The target was an Asn/Gln amidotransferase domain-containing protein from Bacteroidota.

Target sequence: MRIEDSIDVEFLDTIVKEVVKEFPLKVEQYQNGRTGIVNMLMGEIKSRAKDKFEPRIANELLMQKLPEVVSR

Starting minibinder: LKKKLRKIYEKYDDKFDKKLKNLSKSTLNKVDQLYGLGEISKAEAAEIYKNASEKDKKLVEEYFKEIKKFFKEVDEVIEEANQ

All structures and binding effects described here were predicted by computation, and none was measured.

## Design 1

Gly38Pro + Ile67Val came out ahead of the starting binder in the prediction and became the parent, the design on which later mutations were made until another surpassed it. Valine rested against target Asn39, as isoleucine had, and neither residue at binder position 38 made a lasting contact. Proline may have stiffened its loop, but the contacts did not explain the gain.

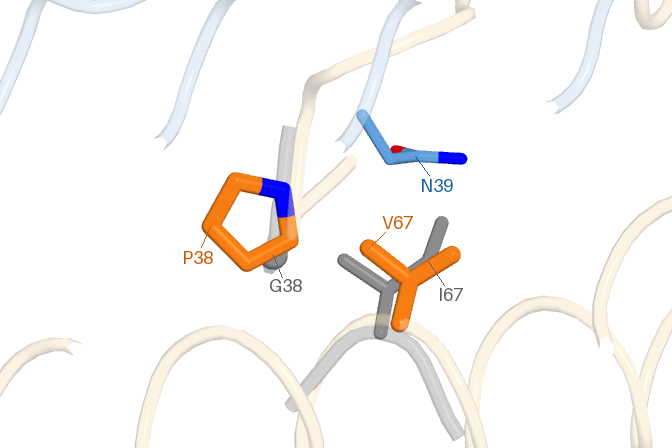
Gly38Pro + Ile67Val and target Asn39, with old side chains in gray, new ones in orange and target residues in blue. In every panel, a dashed line is a polar contact in that particular model; the discussion ignores those that don't recur across predictions.

## Design 2

Tyr35Leu + Val74Ile was predicted to strengthen binding and was carried forward. Leucine gave up tyrosine's hydrogen bond to target Thr35 but kept the packing against target Thr35 and Val38 and the backbone hydrogen bond to target Asn59. Binder position 74 only grazed target Gly43, before and after. The tyrosine hydroxyl therefore seemed dispensable, although neither mutation could be credited alone.

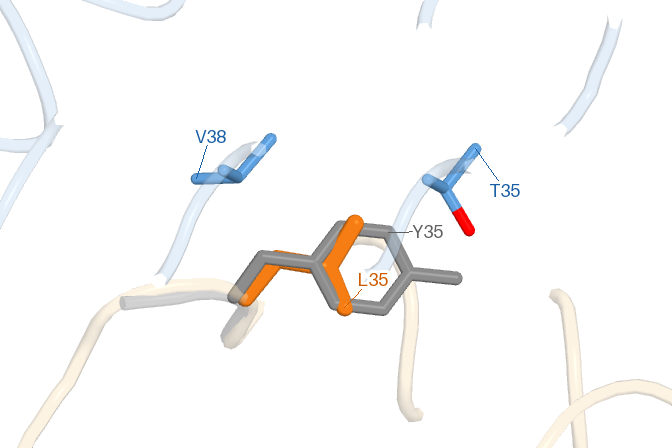
Tyr35Leu beside target Thr35 and Val38.

## Design 3

Glu44Ile + Phe70Trp was expected to reduce affinity greatly. Isoleucine, being uncharged, could not keep the salt bridge from binder Glu44 to target Arg56. Tryptophan preserved the packing on target Asn39, Met40 and Gly43 and added a hydrogen bond to the Asn39 backbone. The lost charge pair, the bulkier ring or both may have been responsible.

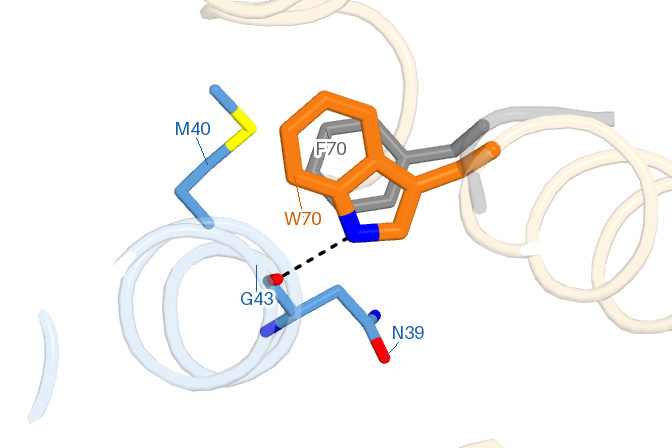
Phe70Trp with target Asn39, Met40 and Gly43.

## Design 4

Leu35Phe + Leu37Phe fell behind the parent in the prediction. The rings touched the same residues as the leucines: target Thr35 and Val38 from binder position 35, and target Pro55, Arg56 and Asn59 from position 37. Binder Glu39, however, lost its backbone hydrogen bond to target Arg56, suggesting that the extra bulk disturbed the loop.

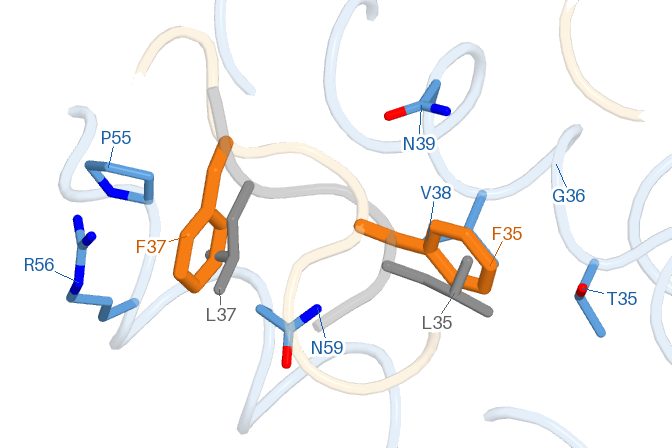
Leu35Phe + Leu37Phe among target Thr35, Val38, Pro55, Arg56 and Asn59.

## Design 5

With Tyr9Asn + Leu35Trp, binding was predicted to weaken. The short asparagine still met target Met40 but lost tyrosine's packing and hydrogen bonds with target Glu44, probably for lack of reach. Tryptophan kept contact with target Val38 while exchanging target Thr35 for Met63. Either change could have contributed.

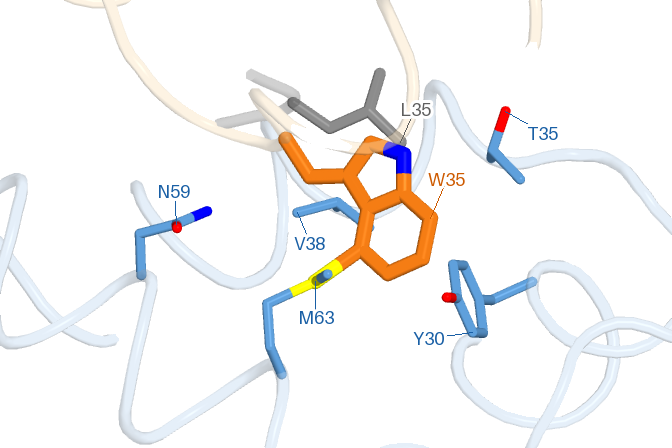
Leu35Trp with target Thr35, Val38, Asn59 and Met63.

## Design 6

Asp14Gly + Leu37Glu was expected to reduce affinity. Leucine had lain against target Pro55, Arg56 and Asn59, whereas glutamate only brushed the surface and formed no salt bridge with the arginine. This patch appeared to prefer nonpolar packing. Binder position 14 stayed peripheral, though glycine may also have destabilized its helix.

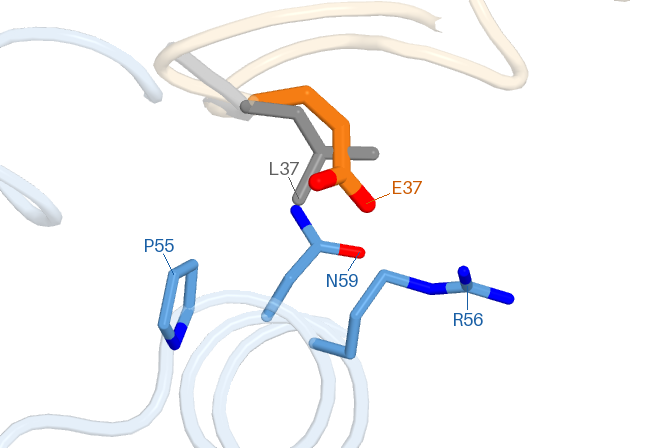
Leu37Glu near target Pro55, Arg56 and Asn59.

## Design 7

The prediction placed Leu5Met + Tyr63Ser behind the parent. Methionine settled against target Ser47, which leucine had hardly reached, but serine lost tyrosine's hydrogen bond to target Asn39. Backbone hydrogen bonds around the binder loop following helix 2 also rearranged. These changes plausibly outweighed the new packing.

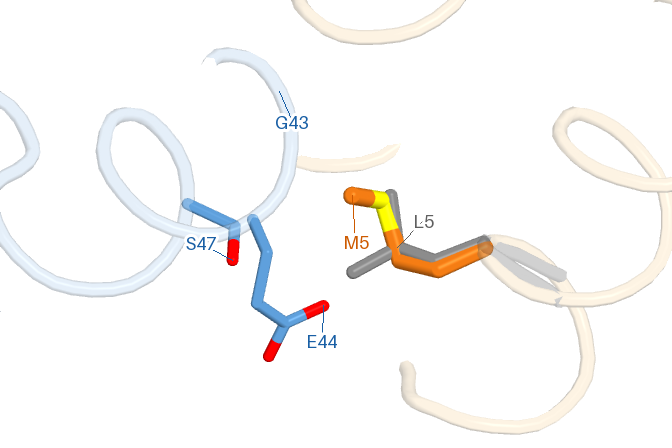
Leu5Met with target Gly43, Glu44 and Ser47.

## Design 8

Asp13Asn left predicted affinity about unchanged and was not kept. The neutral amide lost the salt bridge to target Arg34, while the backbone hydrogen bond to that residue survived. Neighboring binder Asp14 paired with the arginine instead, which may have compensated.

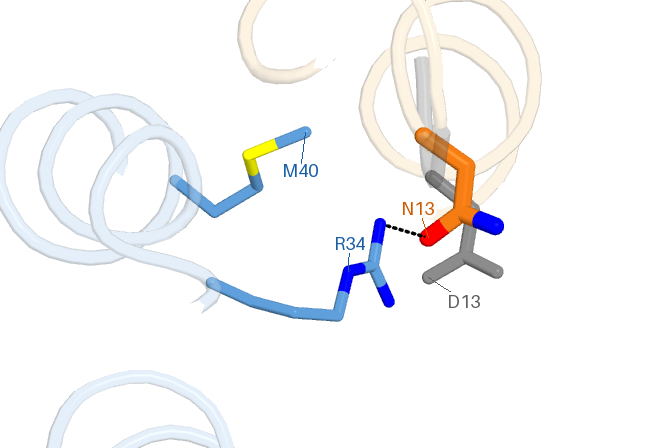
Asp13Asn beside target Arg34 and Met40.

## Design 9

Phe16Leu + Asp17Gln came out roughly level in the prediction, so the parent stayed. Leucine retained contact with target Asn39 but not Gly36. Glutamine kept aspartate's hydrogen bonds to the backbone of target Thr35 and Gly36 but lost its salt bridge to target Arg34. Binder Asp14 again supplied a replacement, suggesting that the position of this negative charge was flexible.

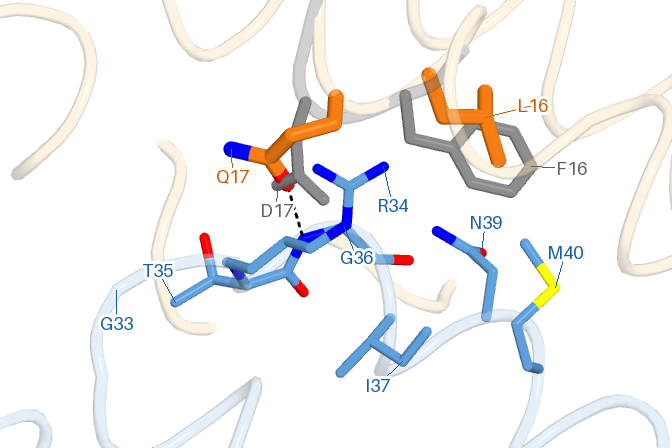
Phe16Leu + Asp17Gln with target Arg34, Thr35, Gly36 and Asn39.

## Design 10

Ile40Leu + Tyr63Lys was predicted to weaken binding sharply. The binder could not be placed reliably on the target, so its new contacts were unknown. In the parent, Ile40 had only skimmed target Arg56, while Tyr63 had hydrogen-bonded to target Asn39. Loss of the tyrosine was a plausible cause, as in design 7, but was never tested alone.

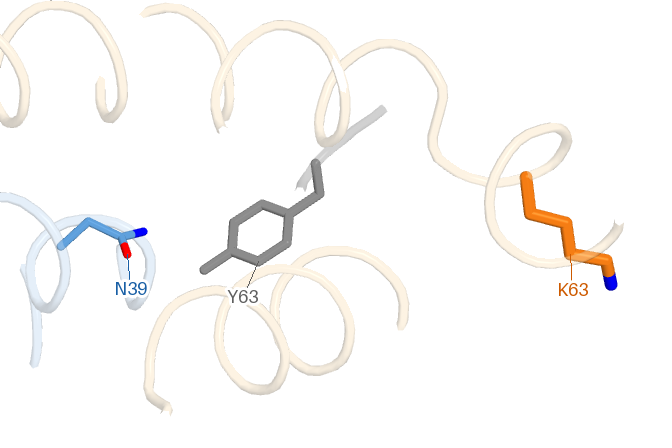
Tyr63Lys laid onto the parent's pose, near target Asn39.

## Design 11

Phe71Tyr + Asp75Tyr came out far behind in the prediction, with no trustworthy model of the complex. Binder Phe71 had packed against target Met42, and binder Asp75 had formed a salt bridge with target Lys46. Adding a hydroxyl at a nonpolar contact and removing the charge may each have undermined this part of binder helix 4.

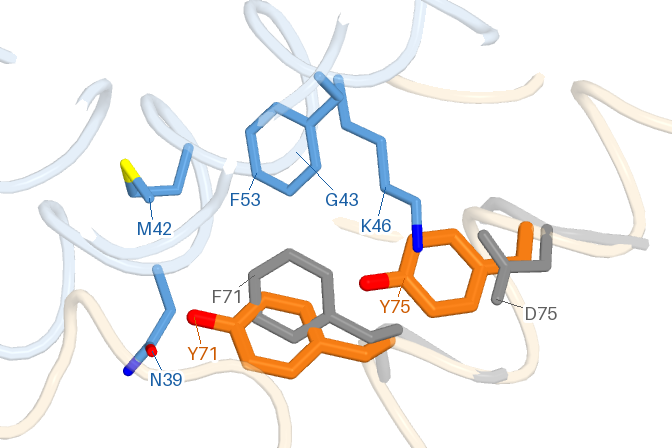
Phe71Tyr + Asp75Tyr overlaid on the parent's pose, with target Met42, Lys46 and Phe53.

## Design 12

Ser41Lys made little difference to expected affinity and was not adopted. Both side chains made only glancing contact with target Arg56, so this binder loop position probably lay too far out to matter much.

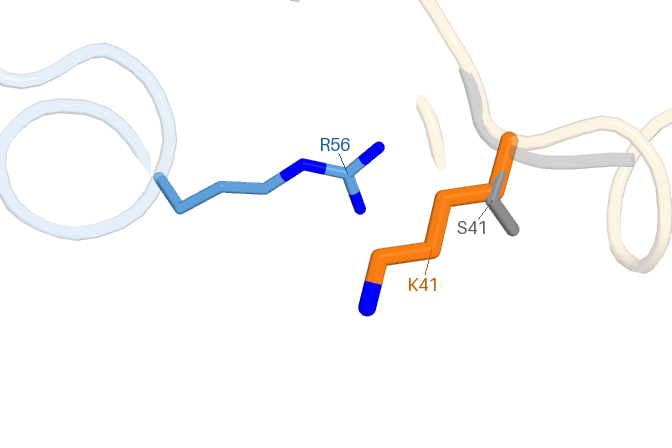
Ser41Lys near target Arg56.

## Design 13

For Tyr12Val + Phe71Ser, a large reduction in affinity was expected, and no dependable bound structure emerged. Binder Tyr12 had scarcely met target Met40, whereas Phe71 had rested on target Met42. Small, polar serine was unlikely to replace that ring, although valine, a poor helix former, may have added to the loss.

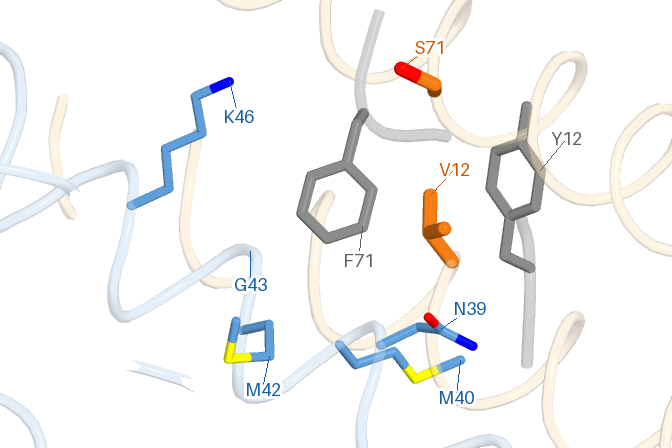
Tyr12Val + Phe71Ser placed on the parent's pose, with target Met40, Met42 and Lys46.

## Design 14

Tyr9Lys was expected to enhance affinity and became the new parent. Lysine kept the packing on target Met40 and replaced tyrosine's contacts with target Glu44 by a salt bridge. Its long hydrocarbon stem and charged tip apparently suited a methionine beside an acid, and the asparagine of design 5 had offered neither. Other contacts shifted too: binder Phe16 gained target Met40, while binder Leu35 lost target Val38.

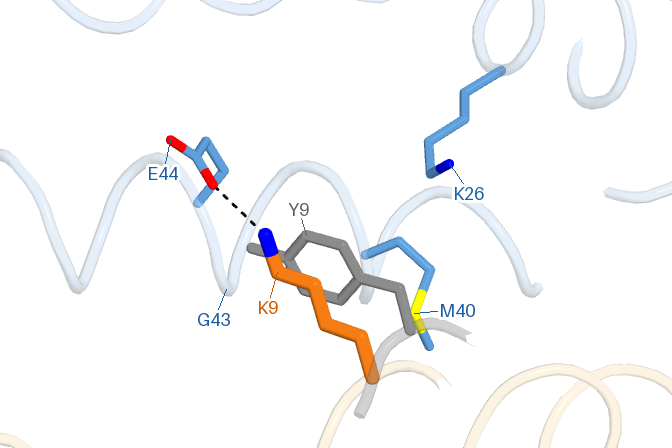
Tyr9Lys with target Lys26, Met40, Gly43 and Glu44.

## Design 15

Leu35Met was predicted to weaken binding relative to this new parent. Methionine kept contact with target Thr35 and reached Val38, but leucine's backbone hydrogen bond to target Asn39 disappeared. Compact, branched leucine may have seated the backbone better than the more flexible methionine.

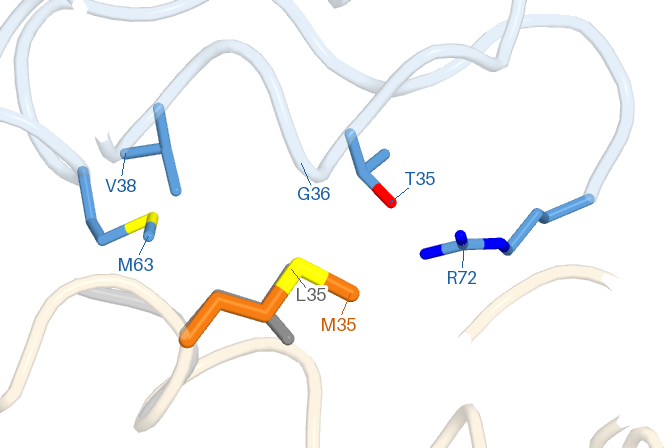
Leu35Met among target Thr35, Gly36 and Val38.

## Design 16

Phe16Tyr + Gln33Arg finished behind the parent in the prediction. Tyrosine covered target Gly36, Asn39 and Met40 as phenylalanine had. Arginine kept the backbone hydrogen bond to target Asn59 and added a salt bridge to target Glu60 and packing on Met63. Binder Asp17, however, lost its hydrogen bond to target Thr35 and its packing on Gly36. Such losses, or the cost of burying a hydroxyl, may have outweighed the additions.

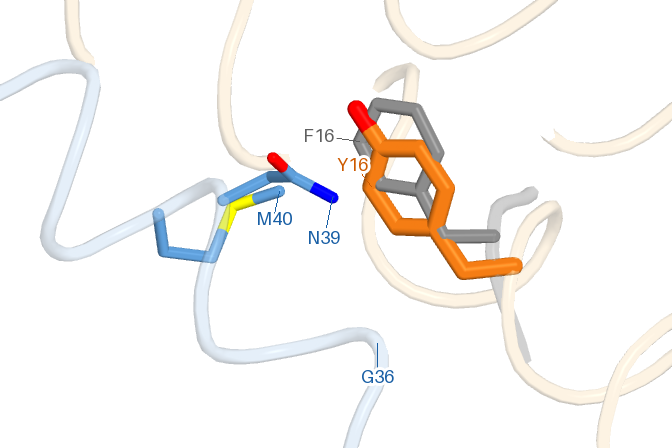
Phe16Tyr with target Gly36, Asn39 and Met40.

## The final design and the target's preferences

Design 14 was the best overall and came out far ahead of the starting binder in the prediction. It carried Tyr9Lys + Tyr35Leu + Gly38Pro + Ile67Val + Val74Ile.

Final sequence: LKKKLRKIKEKYDDKFDKKLKNLSKSTLNKVDQLLGLPEISKAEAAEIYKNASEKDKKLVEEYFKEVKKFFKEIDEVIEEANQ

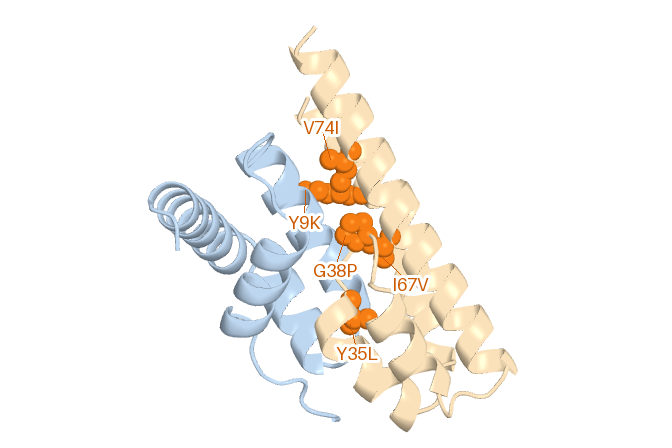
The final complex, with the target in pale blue, the binder in pale orange and side chains that differ from the start as orange spheres.

The predictions favored a largely nonpolar center, with binder Phe16, Val67, Phe70, Phe71 and Ile74 covering the target helix from Gly36 to Lys46, and binder Tyr63 hydrogen-bonding to target Asn39. Beside it, they favored leucines at binder positions 35 and 37, the first against target Thr35 and the second against target Arg56 and Asn59, with binder Pro38 on target Pro55.

Complementary charges surrounded this center. Binder Lys9 paired with target Glu44, the only predicted gain traced to a single mutation, while binder Asp17, Asp32, Glu44 and Asp75 paired with target Arg34, Arg72, Arg56 and Lys46, respectively. Amides were tolerated at binder position 13 or 17 with another acid nearby.

The predictions disfavored methionine at binder position 35. With less certainty, because the mutations came in pairs, they also argued against aromatic rings at binder positions 35 and 37, an acid at 37, a short side chain at 9, enlarging Phe16 or Phe70, replacing Tyr63 or Phe71, and removing the binder's acids at 44 and 75.